Scientist: The target is a protein from an uncultured bacterium, listed under genome assembly Metasoil_fosmids_resub, and may be a single domain of it.

Target sequence: MSGRKFQIVVLDRGFVYAGHVAIEGDWVDIEDAINLRYWGTTRGLGQLALEGPTDGTKIDRVGHVRAPIRALISLIDTREESWTQS

Starting nanobody, numbered sequentially along the chain: QVQLVESGGGLVQTGDSLRLSCAASGRTFHLFAMGWFRQAPGKERELVAAINNNGKRTYYADFAKGRFTISRDNAKNMLYLRMSSLKPEDTAVYYCAASSDGDPRKIKEDDVYWGQGTQVTVSS

Colleague: Every statement about binding comes from a prediction, so structures and outcomes alike are computed rather than measured.

Scientist: What does the binder's Phe32 to Val do in CDR1?

Colleague: Predicted affinity falls. Phe32 rests against the target's Ile34, Ile59 and Arg61, all on strands. The variant has no reliable pose, but valine is probably too short to cover that largely hydrophobic patch.

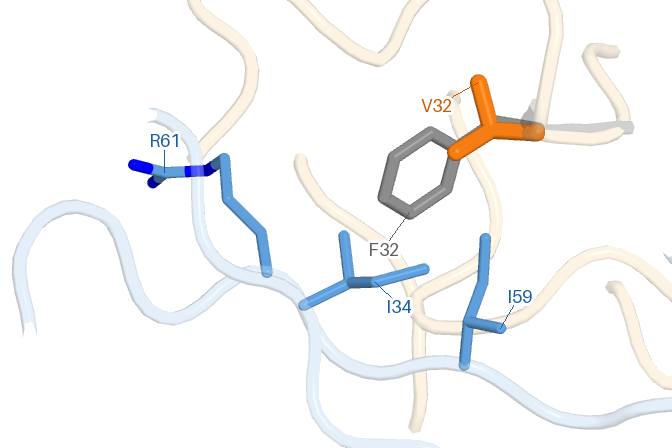
Phe32 to Val, overlaid on the parent's pose near Ile34, Ile59 and Arg61, with the old side chain gray, the new one orange and target residues blue. In every panel, a dashed line is a polar contact in that particular model; the text counts only contacts that most of the models share.

Scientist: And Asp103 to Arg, in CDR3?

Colleague: The calculation disfavors it. Asp103 lies against the target's Asp55, and their backbones hydrogen-bond. Reversing the charge might seem to relieve repulsion, yet the docking becomes uncertain. Local fit may matter more than charge.

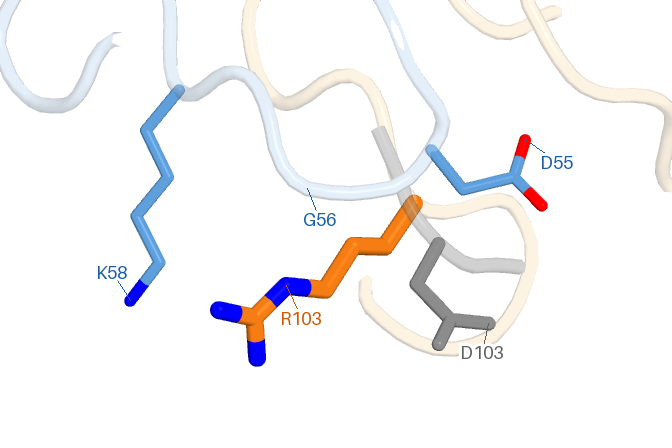
Asp103 to Arg, beside target Asp55, Gly56 and Lys58.

Scientist: How about Asn53 to Tyr, in CDR2?

Colleague: Predicted affinity drops. Asn53 only grazes the target's Pro53. No dependable pose emerges with tyrosine, whose ring may be too bulky there.

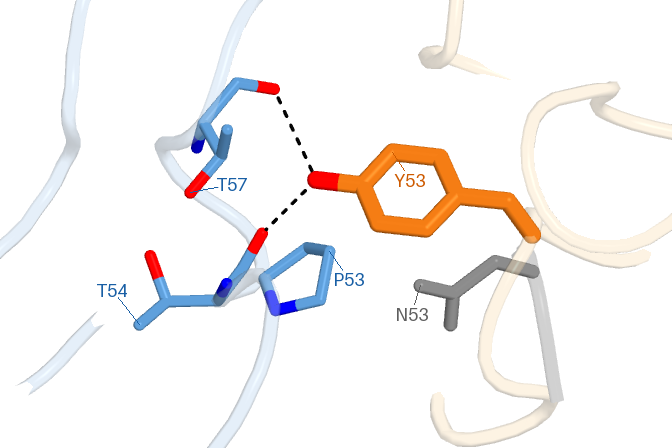
Asn53 to Tyr, near target Pro53, Thr54 and Thr57.

Scientist: What about His30 to Gln, in CDR1?

Colleague: That is disfavored. His30 nestles against the target's Trp83, Thr84 and Gln85 and hydrogen-bonds to the Trp83 backbone. Glutamine can hydrogen-bond too, but the variant cannot be placed reliably, suggesting that the flat ring matters.

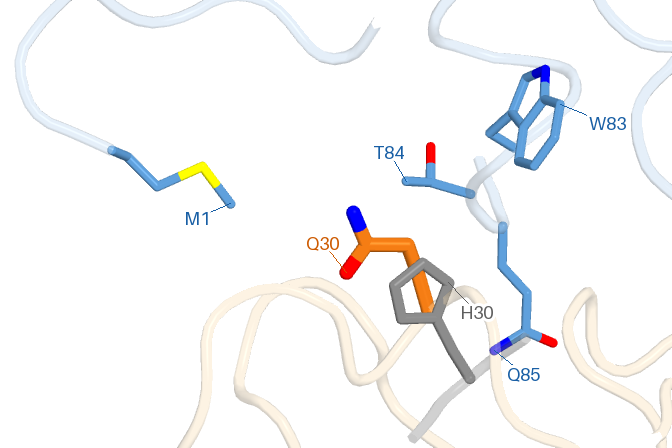
His30 to Gln, with target Trp83, Thr84 and Gln85.

Scientist: Suppose we take Asp103 to His?

Colleague: Predicted affinity falls, and the pose is unresolved. Like arginine, histidine removes the negative charge beside the target's Asp55 without benefit. Perhaps the compact aspartate helps CDR3 hold its shape for backbone pairing.

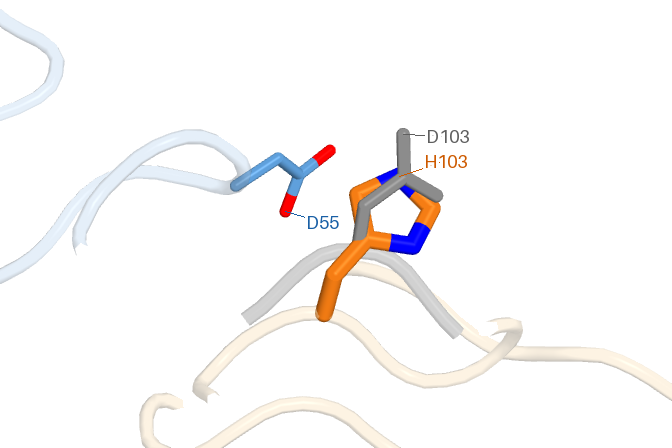
Asp103 to His, next to target Asp55.

Scientist: And Tyr113 to Arg, at the end of CDR3?

Colleague: It is disfavored by the calculation. Tyr113 leans on the target's Arg61 and hydrogen-bonds to its backbone. The variant's placement is unclear, but trading a ring for a positive charge beside arginine plausibly costs packing and adds repulsion.

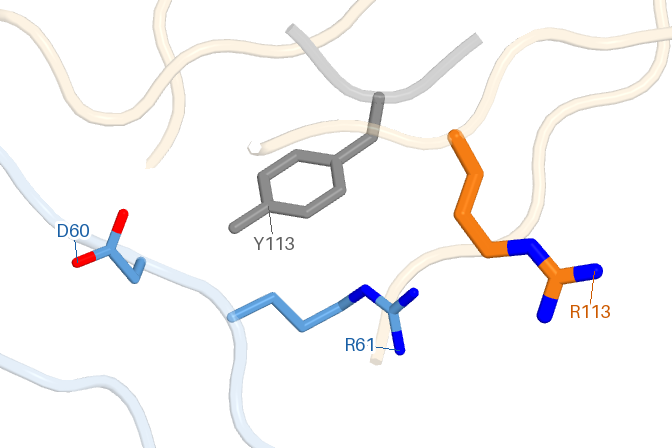
Tyr113 to Arg, overlaid on the parent's pose by target Asp60 and Arg61.

Scientist: What happens with Leu31 to Ser, in CDR1?

Colleague: Predicted affinity goes down. Leu31 contacts the target's Pro53 and Trp83, and the variant has no trustworthy pose. In this parent, serine may give up hydrophobic contact with nothing to compensate.

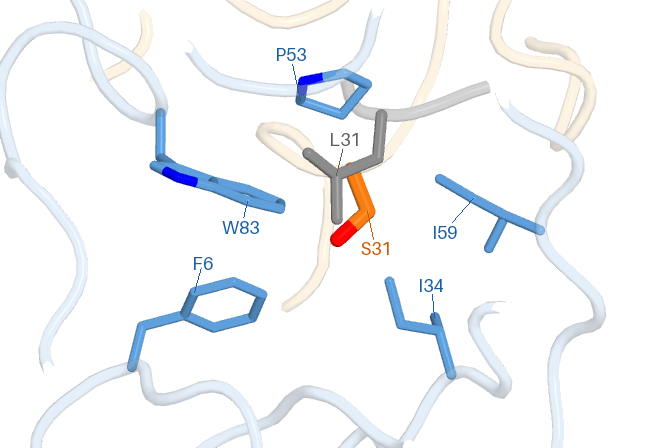
Leu31 to Ser, near target Pro53, Ile59 and Trp83.

Scientist: This trial combines Arg27 to Tyr in CDR1 with Asp101 to Thr and Tyr113 to Arg in CDR3.

Colleague: The set is disfavored, and its pose is uncertain. In the parent, Arg27 forms a salt bridge with the target's Asp32 and a hydrogen bond with His20, while Asp101 only skims Asp55, Thr57 and Lys58. Tyrosine cannot make that salt bridge, but Arg113 was already disfavored alone, so the other substitutions cannot be judged.

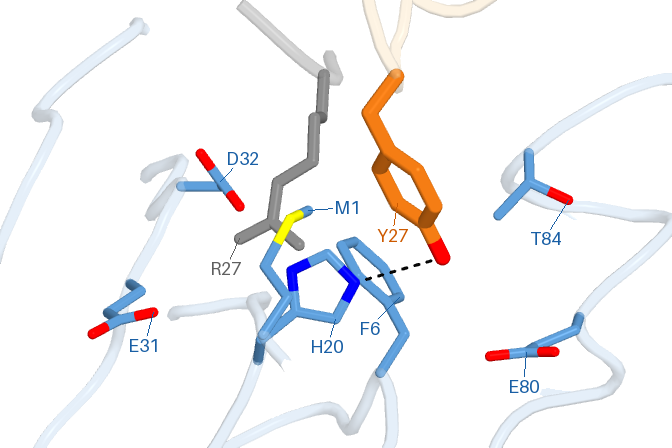
Arg27 to Tyr, with target His20, Glu31 and Asp32.

Scientist: What does Asn54 to Lys do in CDR2?

Colleague: Predicted affinity rises, and this becomes the parent. Asn54 had no lasting target contact, whereas lysine just reaches the target's Glu51 and Pro53. Attraction to the glutamate may help, though the contact is faint and the binder's Asp111 loses its salt bridge to Lys58.

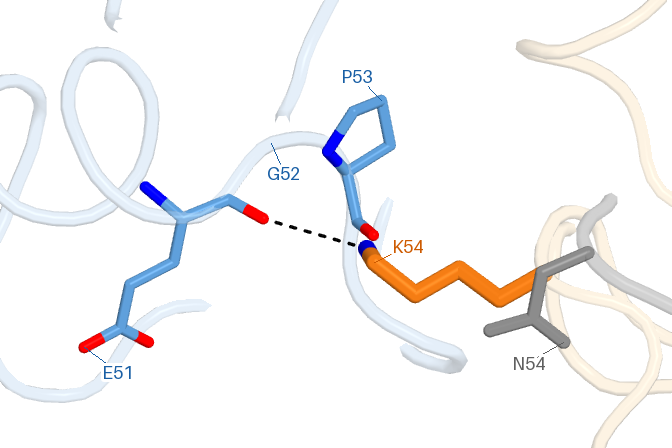
Asn54 to Lys, near target Glu51, Gly52 and Pro53.

Scientist: Now take Leu31 to Ser together with Gly102 to Asn and Tyr113 to Phe, both in CDR3.

Colleague: The calculation strongly favors the combination, and all of it carries forward. Asn102 keeps glycine's backbone hydrogen bond with the target's Thr57, while also packing against Thr57 and bonding to the Thr54 backbone. Ser31 retains Trp83 but lets go of Pro53. Phe113 stays against Arg61 without tyrosine's hydrogen bond, and the binder's Val2 now bonds to that backbone. Its Gln1 also engages Asp32 and Arg61, while His30 loses its bond to Trp83. No substitution can take sole credit, and since Ser31 was disfavored alone, its effect is either outweighed or dependent on context.

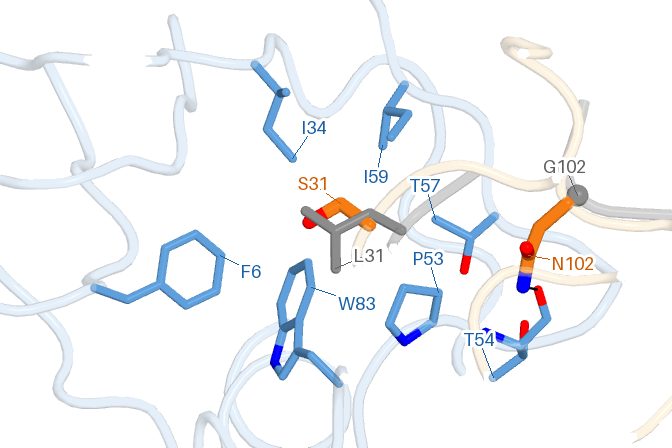
Leu31 to Ser and Gly102 to Asn, with target Pro53, Thr54, Thr57 and Trp83.

Scientist: How do Asn53 to Ser and, in CDR3, Ile107 to Val fare?

Colleague: Predicted affinity rises, making this the parent. Asn53 had come to press on the target's Pro53 and hydrogen-bond to the Trp83 backbone. Serine merely brushes Pro53, while the binder's His30 regains the Trp83 bond in place of contacts with Glu80, and framework Asn74 engages Ser86. Neither residue at position 107 holds a steady contact. The smaller serine may let its neighbors settle, but the substitutions are not separated.

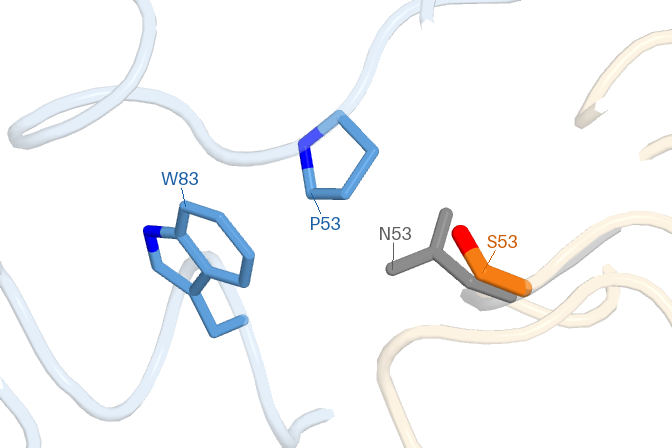
Asn53 to Ser, beside target Pro53 and Trp83.

Scientist: What about Gly26 to Arg in CDR1, Lys56 to Arg in CDR2 and Asp101 to Glu?

Colleague: Predicted affinity falls sharply. Arg26 gains a salt bridge to the target's Asp32, Arg56 grazes Gln85, and Glu101 keeps the salt bridge that Asp101 now makes with Lys58. Elsewhere, the binder's Gln1 loses its bond to Asp32 and Asn102 its packing against Thr54. These shifts don't clearly explain so large a drop.

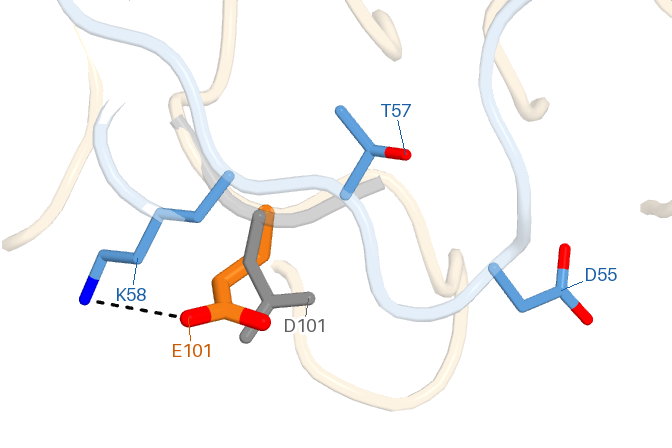
Asp101 to Glu, with target Asp55, Thr57 and Lys58.

Scientist: And Gly26 to Ala, with Ser100 to Pro and Asp103 to Tyr in CDR3?

Colleague: They are heavily disfavored, with no credible pose. Gly26 scarcely meets the target's Asp32, but Ser100 and Asp103 pair with the backbones of Ile59 and Asp55. Proline lacks both an amide hydrogen and serine's hydroxyl, and tyrosine adds bulk, so either could disrupt that pairing. The cause isn't isolated.

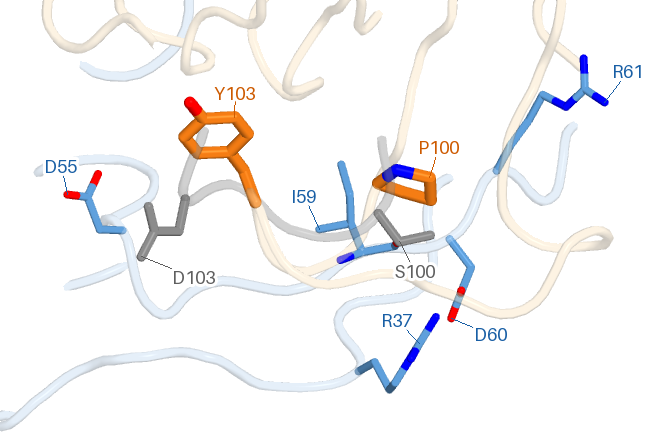
Ser100 to Pro and Asp103 to Tyr, overlaid on the parent's pose near target Asp55, Ile59 and Asp60.

Scientist: What does Ser31 to Tyr do?

Colleague: It brings a steep fall in predicted affinity. Serine touches the target's Trp83, whereas tyrosine lies against Phe6 and Ile34. The binder's Thr28 loses Phe6, and Gln1 loses Asp32 and Arg61. The ring seems to find hydrophobic partners by displacing other contacts.

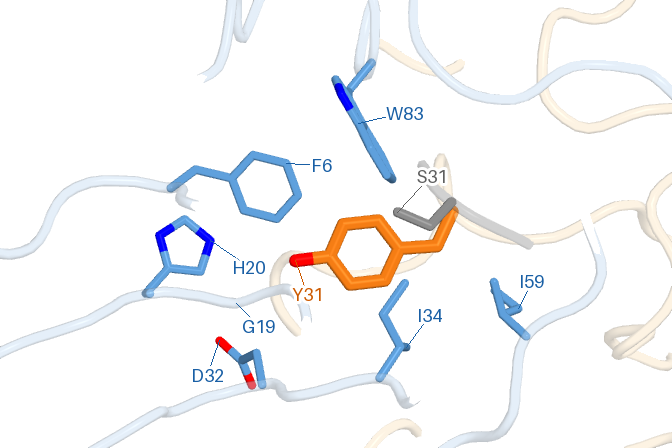
Ser31 to Tyr, among target Phe6, Ile34 and Trp83.

Scientist: And Asp111 to Asn, in CDR3?

Colleague: Predicted affinity is essentially unchanged, and the parent stays. The salt bridge to the target's Arg37 disappears with nothing replacing it. It apparently contributes little, as is common for charge pairs exposed to water.

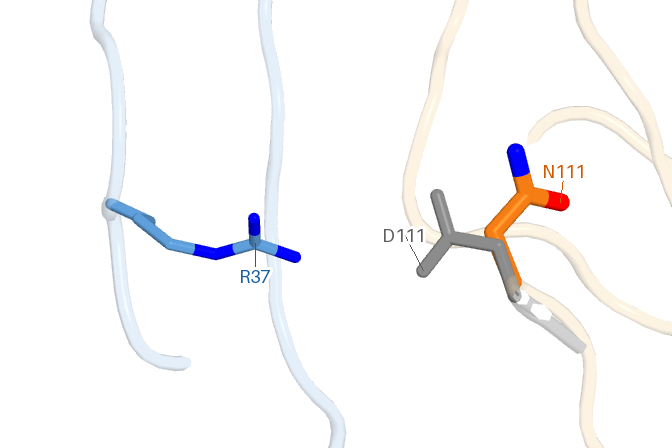
Asp111 to Asn, near target Arg37.

Scientist: How about Asn102 to Gln?

Colleague: The calculation disfavors it by a wide margin. Asparagine hydrogen-bonds and packs with the target's Thr54 and Thr57, while glutamine only skims Pro53 and Ile59. The amide is the same, so the extra methylene probably spoils a close fit against this loop.

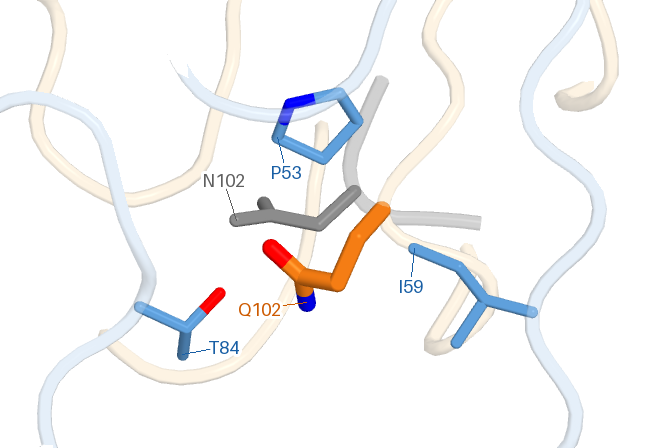
Asn102 to Gln, with the parent overlaid on the new pose near target Pro53, Ile59 and Thr84.

Scientist: Suppose we combine Lys54 to Asn and Arg57 to Asp in CDR2 with Phe113 to Tyr?

Colleague: Predicted affinity plunges. Lys54 had settled against the target's Gly52, bonding to the Glu51 backbone, and asparagine gives that up. Asp57 turns a salt bridge with the target's Asp55 into a meeting of like charges, although the binder's Arg105 picks up Asp55. Tyr113 regains its bond to Arg61, while Gln1 loses its contacts. The CDR2 charge changes are plausible causes, but the effects are entangled.

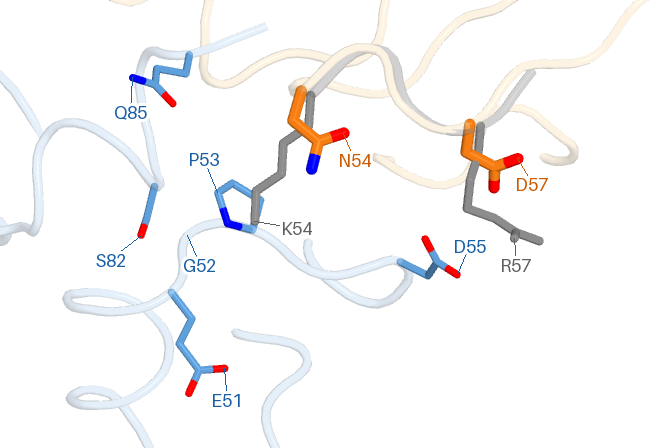
Lys54 to Asn and Arg57 to Asp, with target Glu51, Gly52 and Asp55.

Scientist: What about His30 to Arg with Asn102 to Leu?

Colleague: The pair is strongly disfavored and cannot be docked reliably. Arginine removes the ring lying against the target's Phe6, Trp83 and Thr84, and leucine's side chain cannot hydrogen-bond to Thr54. Either could be responsible, since glutamine was disfavored at each position.

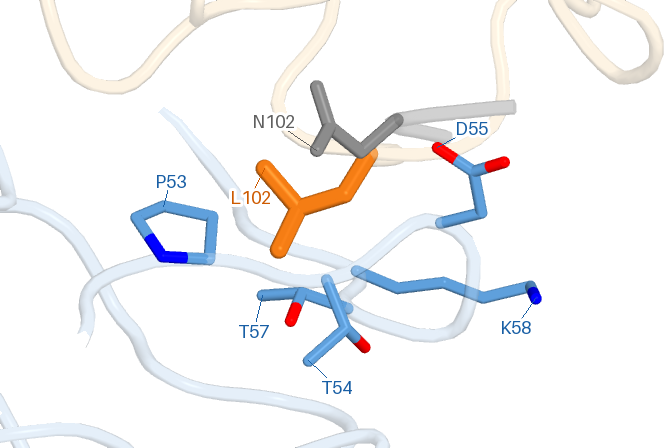
Asn102 to Leu, overlaid on the parent's pose near target Thr54, Asp55 and Thr57.

Scientist: And Phe113 to Asn?

Colleague: Predicted affinity falls a long way. Asparagine still touches the target's Arg61, but the binder's Gln1 and Val2 lose their backbone hydrogen bonds, and Asn102 its packing against Thr54. The ring may both cover Arg61 and support the binder's N-terminus.

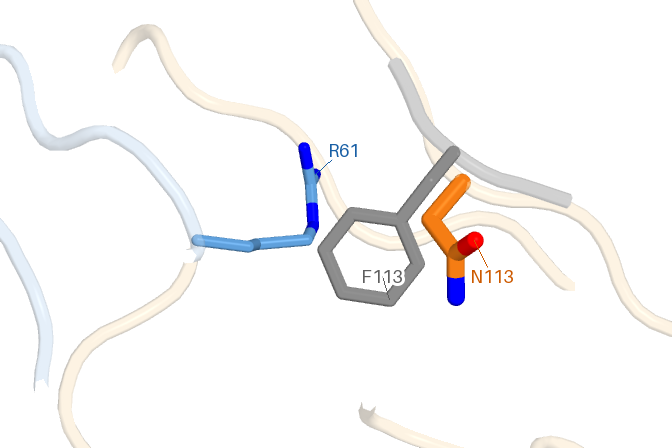
Phe113 to Asn, beside target Arg61.

Scientist: Which design comes out best overall?

Colleague: The one carrying Leu31 to Ser, Asn53 to Ser, Asn54 to Lys, Gly102 to Asn, Ile107 to Val and Tyr113 to Phe. Its predicted affinity is far above the start's, and its interface is modelled with confidence.

Its sequence: QVQLVESGGGLVQTGDSLRLSCAASGRTFHSFAMGWFRQAPGKERELVAAINSKGKRTYYADFAKGRFTISRDNAKNMLYLRMSSLKPEDTAVYYCAASSDNDPRKVKEDDVFWGQGTQVTVSS

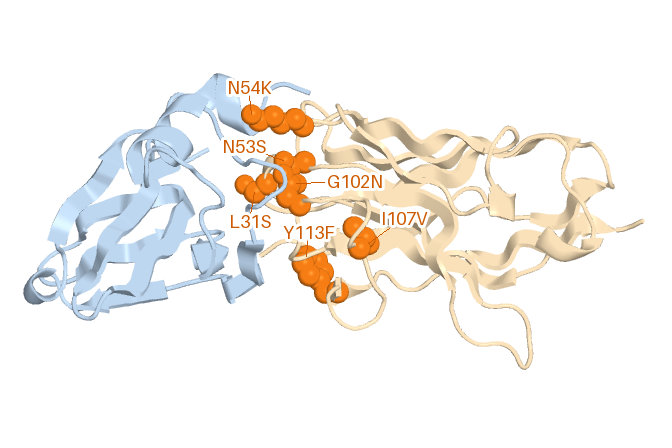
The final complex, with the target pale blue, the binder pale orange and side chains that differ from the start as orange spheres.

Scientist: So what does this target want from a binder?

Colleague: The predictions favor a CDR3 that follows the target's backbone from Thr54 to Ile59, using the short polar residues Ser100, Asn102 and Asp103. They favor rings at binder positions 30, 32 and 113: histidine against Trp83, and phenylalanines over the isoleucine patch and Arg61. The best design also keeps positions 31 and 53 small and places positive charges near acidic target residues, with Arg27 by Glu31 and Asp32, Lys54 by Glu51, and Arg57 by Asp55. Support for those arginines is indirect, and Asp111's salt bridge looks dispensable.

The predictions argue against removing those rings, putting tyrosine at 31 or 53, or lengthening 102 or 103. They also caution against choosing by charge alone, since a basic residue at 103 is disfavored even beside the target's Asp55.